Interviewer: The target is nicotinate phosphoribosyltransferase from Campylobacter: MDLYTNKQMILKMLNATLDEMFLAIARGGATNESCRDDRDYLWDIREKFDAADKEGFDFIEASNDLIFLFEKYRAKSINTFLPI

The starting nanobody, numbered sequentially along its chain, is: QVQLQESGGGLVQPGGSLRLSCAASGRIFDNYAMSWFRQAPGKEREFVATARRKSGRTFYADSVQGRFTVSRDNAKNTVYLQMNSLKPEDTAVYYCAIGEGFHRPGDVDYWGQGTQVTVSS

This is the structural model for those sequences.
């Protein structure tokens, strides 16, 4: 997979994960404090992504970590027990 | 090609502690994670904790966050799971796992044989 395609895939996965994290907070499935370490990691990925030099960036590791974090926060955001 | 050997399982009382070890032999890529899964009777195998080899990042299932600590010794190709404040619901066979992904069993490339952990009074 070429560098441009890898960048677009990571950006899409990162944005989707951030959306689920913020939605989980809004719905009461997570808090800002409980998300801190994961949020700091997502920002670290974004900083390295924006640096333009991708030689040290591990797209495979990042993509698999993003899949895990997306599923984690998706589960927290779909809490069906929220009040009316 | 890669072989995993778990140790450290046993019987422990609620509130007790155990430390699991998993030694890997063979060549392991830098982007692999060394992970722990568990399977309780009648349930599907579930993710517990992982440590990335290169970055050192750790991830935990919510059910164990704050009670379990995963660590690694890359020179020995070994991953550890320190389990504190054990509860009866932690009773399961614990499996060592290695792969590029770690979220689901299908993401795992190599499995260990498993070690039994029983938490009972």
């Amino acid at each position: 997979m070429d560098l441009y395609t890898n960048k677009q895939m990571i950006l899409k996965m990162l944005n989707a994960t951030l959306d689920e994290m913020f939605l989980a907070i809004a719905r009461g499935g997570a808090t800002n404090e409980s998300c801190r370490d994961d949020r700091d990691y997502l920002w670290d990925i974004r900083e390295k992504f924006d640096a333009a030099d991708k030689e040290g960036f591990d797209f495979i590791e990042a993509s698999n970590d993003l899949i895990f974090l997306f599923e984690k926060y998706r589960a927290k955001s779909i809490n069906t027990f929220l009040p009316i | 090609q890669v072989q995993l050997q778990e140790s450290g399982g046993g019987l422990v009382q609620p509130g007790g502690s155990l430390r699991l070890s998993c030694a890997a032999s063979g060549r392991i890529f830098d982007n692999y994670a060394m992970s722990w899964f568990r399977q309780a009777p009648g349930k599907e195998r579930e993710f517990v904790a992982t440590a990335r080899r290169k970055s050192g990042r750790t991830f935990y299932a919510d059910s164990v966050q704050g009670r379990f600590t995963v660590s690694r010794d890359n020179a020995k190709n070994t991953v550890y799971l320190q389990m504190n404040s054990l509860k009866p619901e932690d009773t399961a066979v614990y499996y060592c796992a290695i792969g590029e992904g770690f979220h689901r069993p299908g993401d795992v490339d190599y499995w260990g044989q498993g070690t039994q952990v029983t938490v009972s009074s």

Designer: Every structure and outcome here is computed, and none is measured.

Interviewer: The first step makes mutations R57Y and F102I in the binder. What happens?

Designer: R57 in CDR2 rests against target Y41 and forms a salt bridge with target D44, while F102 in CDR3 meets target F68. The pair is predicted to impair binding. The variant has no reliable placement, so neither mutation can be singled out.

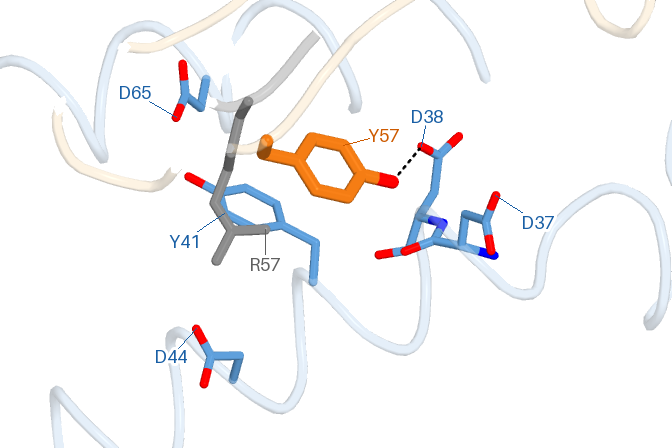
R57Y is shown with the old side chain gray, the new one orange, and target residues including Y41 and D44 blue. Throughout, dashed lines are the polar contacts of just the one model drawn; the description keeps to bonds found in a majority of the models.

Interviewer: What about R57S with F102E?

Designer: The same contacts are at stake, and the predicted loss is large. No clear pose emerges, but glutamate is probably a poor partner for the target's nonpolar F68.

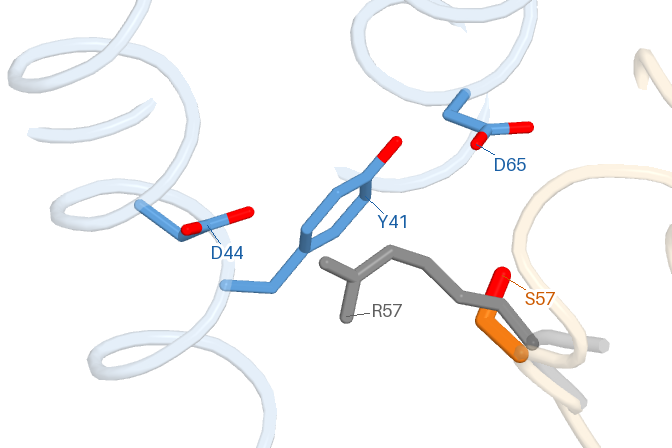
R57S is overlaid on the earlier pose beside target Y41, D44 and D65.

Interviewer: And R57T with R104D?

Designer: Both arginines form salt bridges, R57 with target D44 and CDR3's R104 with target E71. This variant is predicted to bind far worse. Its placement is uncertain, though the aspartate may repel E71.

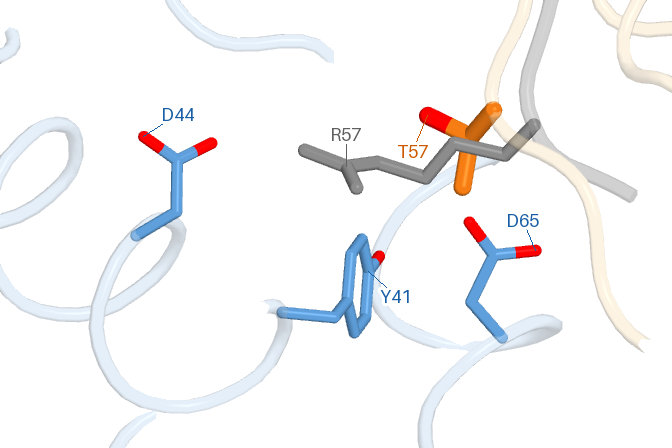
R57T appears with target Y41, D44 and D65.

Interviewer: How does R57I with G101S fare?

Designer: Besides the arginine at target Y41 and D44, this replaces a CDR3 glycine that grazes target N64. It is predicted to weaken binding greatly, with no dependable pose to explain why. The starting design remains the incumbent.

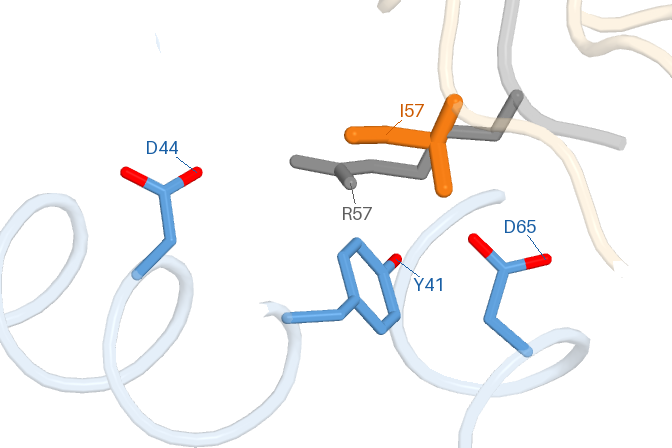
R57I is drawn near target Y41, D44 and D65.

Interviewer: What of R57Y with E100T?

Designer: R57 again gives up its salt bridge to target D44, and E100 in CDR3 lies against target I60. The predicted gain is large, and this becomes the incumbent. Y57 packs against target Y41, D44 and I45 and hydrogen-bonds to D44 and K48, while T100 just brushes target I60 and N64. The binder's framework Y60 and Q65 gain hydrogen bonds to target K72.

Tyrosine's ring and hydroxyl plausibly suit this partly nonpolar, partly charged helix. Yet R57Y also features in a predicted loss alongside F102I, so keeping F102 or removing E100's charge near an acidic surface may matter too.

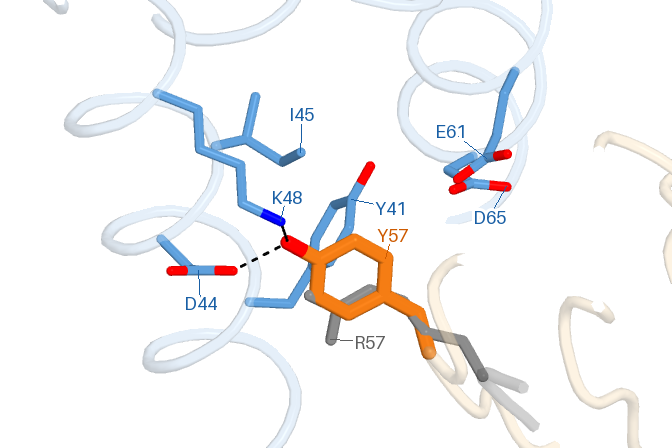
R57Y is shown among target Y41, D44, I45 and K48.

Interviewer: From there, what do T100R and R104Y do?

Designer: T100 lightly touches target I60 and N64, and R104 now has no lasting contact. The result is a predicted loss. R100 leans on target I60 and Y104 skims target E71, contacts that don't explain the decline.

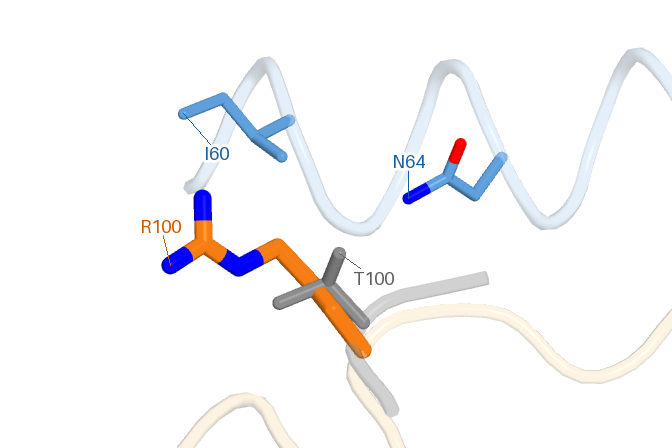
T100R appears beside target I60 and N64.

Interviewer: And D30R with R52F?

Designer: D30 in CDR1 has no steady partner. R52 in CDR2 lies against target E61, hydrogen-bonds to its backbone and forms a salt bridge with target D65. Binding is predicted to be far worse. The pose is unresolved, but phenylalanine cannot supply those polar bonds, a likely cost.

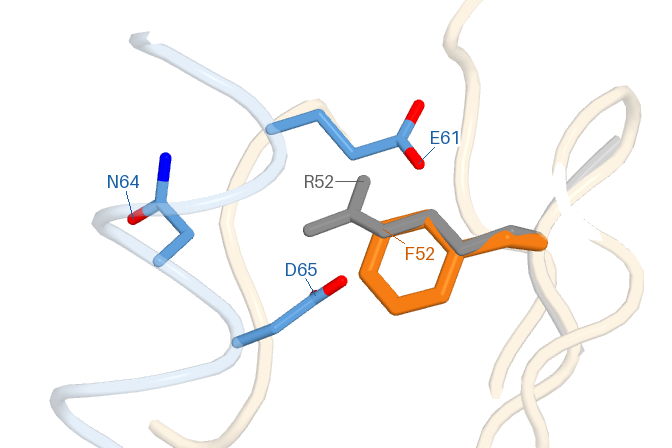
R52F is overlaid on the earlier pose near target E61, N64 and D65.

Interviewer: Suppose T100R comes with V108P?

Designer: T100 grazes target I60 and N64, while V108 in CDR3 makes no stable contact. This is predicted to weaken binding. R100 only brushes target N64, and P108 finds no partner. Both steps containing T100R lose ground, suggesting arginine fits poorly, though neither isolates it.

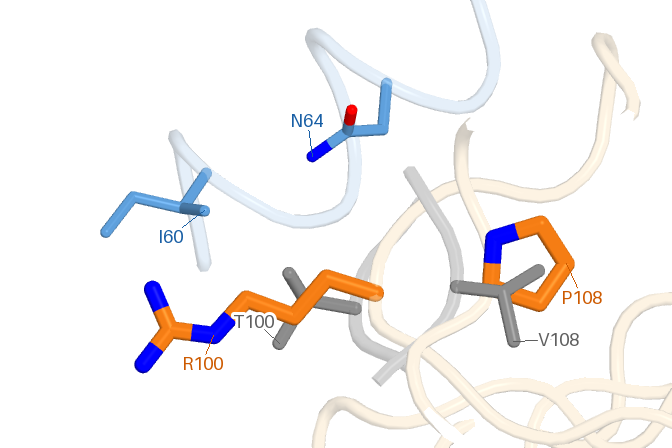
T100R and V108P are drawn with target I60 and N64.

Interviewer: How about R52N and H103Y?

Designer: R52 holds target E61 and D65, while H103 in CDR3 sits against target I67 and E71, hydrogen-bonding to the latter. A large predicted loss follows. N52 still meets target E61, but a hydrogen bond replaces the salt bridge to D65. Y103 contacts target F68 and keeps the E71 bond. Despite new hydrogen bonds from binder K54 and S55, Y57 loses its hold on target D44 and I45, so CDR2 may have shifted unfavorably.

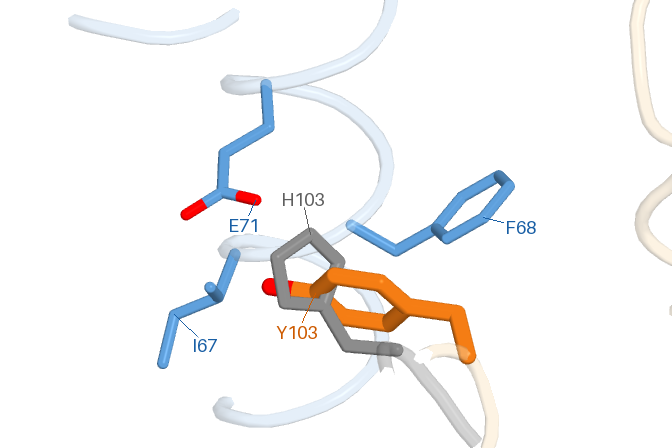
H103Y is shown beside target I67, F68 and E71.

Interviewer: What follows from D30G with H103M?

Designer: D30 has no regular contact, and H103 engages target I67 and E71. The pair is predicted to impair binding severely. With no trustworthy pose, the cause stays open.

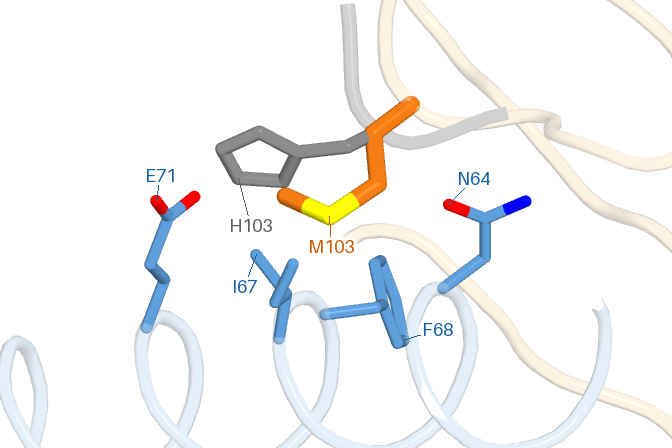
H103M appears among target N64, I67, F68 and E71.

Interviewer: And Y57I with T100G?

Designer: Y57 spans the target helix from Y41 to K48, while T100 skims target I60 and N64. The variant is predicted to bind much worse. It cannot be placed reliably, but isoleucine lacks tyrosine's ring and hydroxyl, and glycine may loosen CDR3.

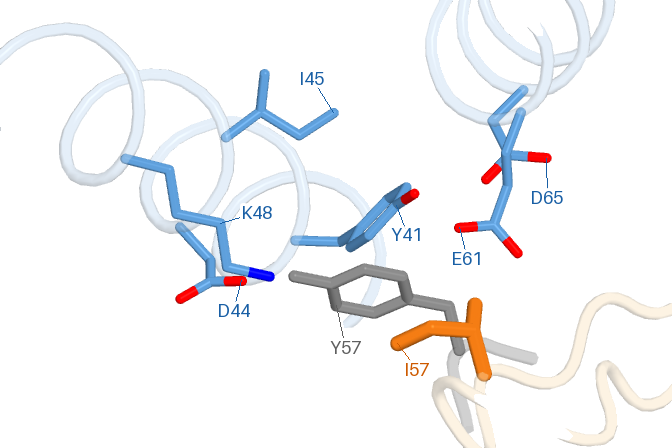
Y57I is drawn with target Y41, D44, I45 and K48.

Interviewer: What about F29D with R104Y?

Designer: Neither F29 in CDR1 nor R104 steadily touches the target. There is a predicted loss. D29 remains unengaged, Y104 grazes target E71, and binder F102 loses contact with target D65. One possibility is that F29 supports the loop's shape from within.

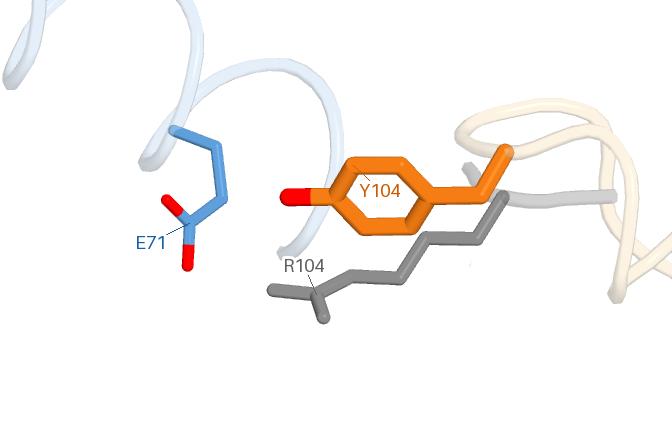
R104Y is shown near target E71.

Interviewer: How do R52Y and T100Q fare?

Designer: R52 bonds to target E61 and D65, and T100 brushes target I60 and N64. Binding is predicted to weaken sharply. No convincing pose results, though losing the positive charge between two acidic residues is a plausible cause.

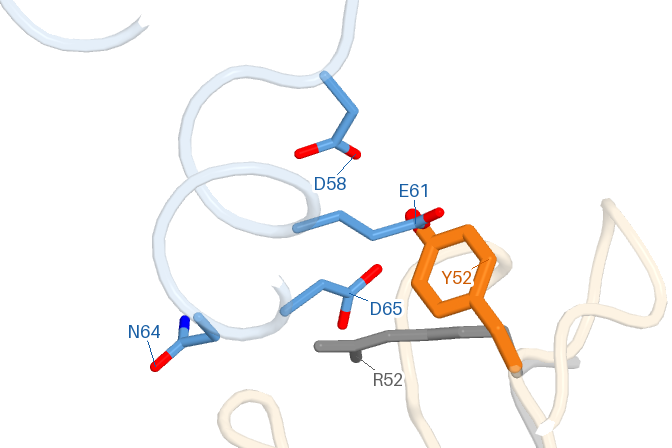
R52Y is overlaid on the earlier pose with target D58, E61, N64 and D65.

Interviewer: And R52I with F59G?

Designer: R52 pairs with target D65, while F59 in CDR2 nestles among target Y41, D65, F68 and L69. The predicted loss is large, and the placement uncertain. Removing a salt bridge and a well-packed ring together probably strips the interface's center.

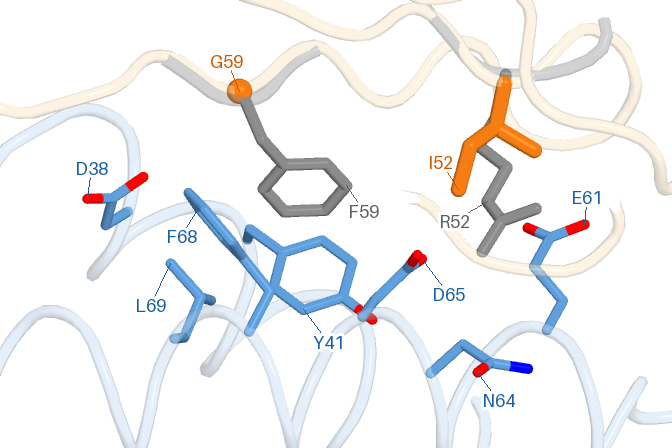
F59G and R52I are overlaid on the earlier pose near target Y41, E61, D65, F68 and L69.

Interviewer: What happens with H103S and R104H?

Designer: H103 contacts target I67 and hydrogen-bonds to target E71, while R104 has no steady partner. Together the mutations are predicted to improve binding, and both enter the incumbent. H104 now supplies the bond to target E71, and S103 lightly touches target N64, I67, F68 and E71. Binder D62 gains a salt bridge to target K72, and T100 a backbone hydrogen bond to target N64. The smaller serine may let CDR3 settle while its neighbor takes over the polar contact.

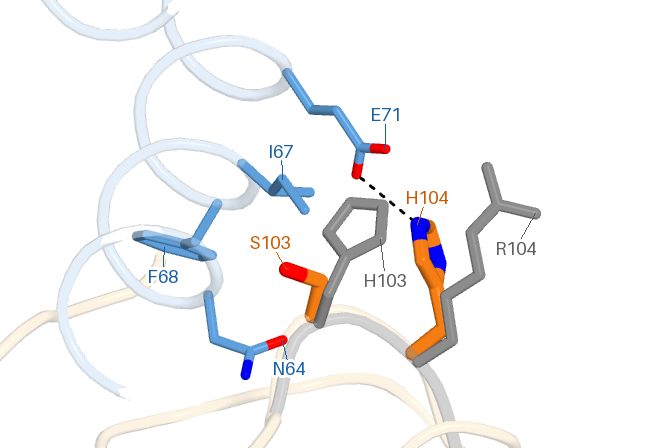
H103S and R104H appear with target N64, I67, F68 and E71.

Interviewer: What do D30P and G101K do?

Designer: D30 now grazes target E61, and G101 target N64. This step is predicted to impair binding greatly. There is no reliable pose, but proline may distort CDR1, or lysine may crowd a spot that suits glycine.

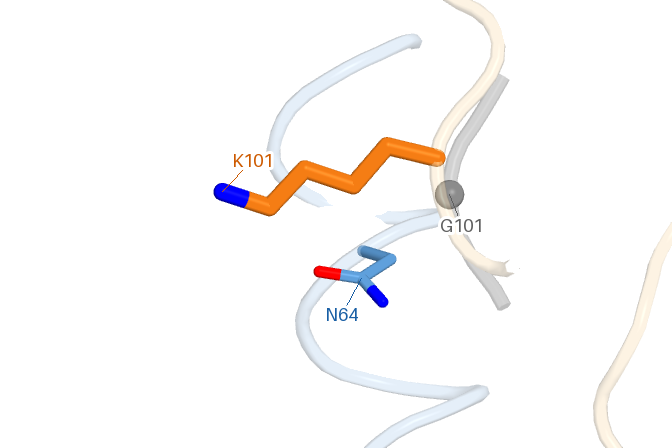
G101K is drawn beside target N64.

Interviewer: And F102W with S103Y?

Designer: F102 rests on target D65 and F68, and S103 skims the same helix. The variant is predicted to bind far worse. Its position is unresolved, though two larger rings may simply not fit.

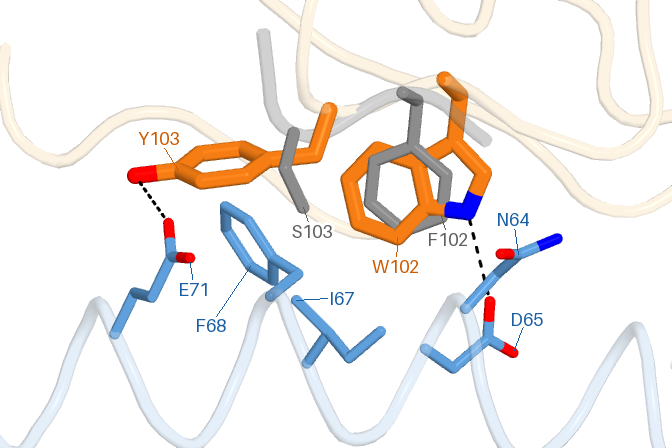
F102W and S103Y are shown among target N64, D65, I67, F68 and E71.

Interviewer: How about D30K with R52H?

Designer: D30 brushes target E61, while R52 grips target E61 and D65. This brings a large predicted loss, without a dependable pose. Histidine, shorter and mostly neutral, probably cannot replace arginine's salt bridge.

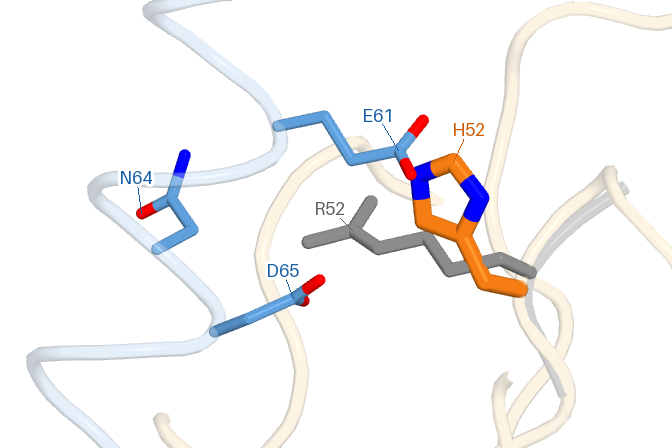
R52H is overlaid on the earlier pose beside target E61, N64 and D65.

Interviewer: Which design comes out best overall?

Designer: The one carrying R57Y, E100T, H103S and R104H. It is predicted to bind far better than the start, with moderate confidence in its modelled interface. Its sequence is: QVQLQESGGGLVQPGGSLRLSCAASGRIFDNYAMSWFRQAPGKEREFVATARRKSGYTFYADSVQGRFTVSRDNAKNTVYLQMNSLKPEDTAVYYCAIGTGFSHPGDVDYWGQGTQVTVSS

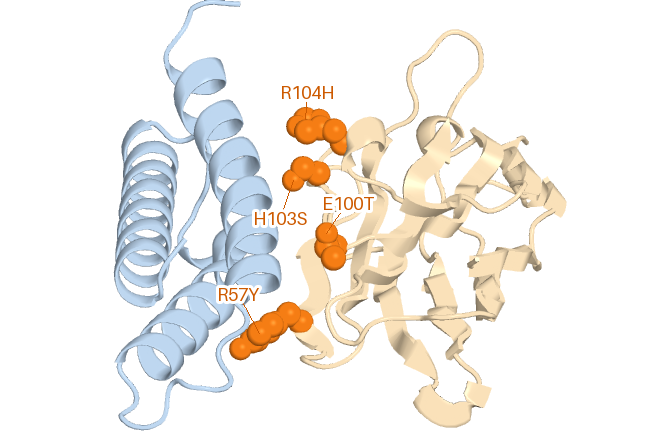
The final complex shows the target pale blue and the binder pale orange, with side chains changed from the start as orange spheres.

Interviewer: So what does this target want from a binder?

Designer: The predictions favor a CDR2 with arginine at 52 for target E61 and D65, tyrosine at 57 for target Y41, D44, I45 and K48, and phenylalanine at 59. That ring joins binder F47 and F102 around target F68, while the framework's acidic D62 pairs with target K72 and K76. In CDR3, they favor small residues at 100, 101 and 103, with histidine at 104 hydrogen-bonding to target E71.

They disfavor replacing R52, stripping the rings at 57, 59 or 102, and adding bulk or negative charge along CDR3's contact face. Because the mutations all come in pairs, each single-position preference remains an inference.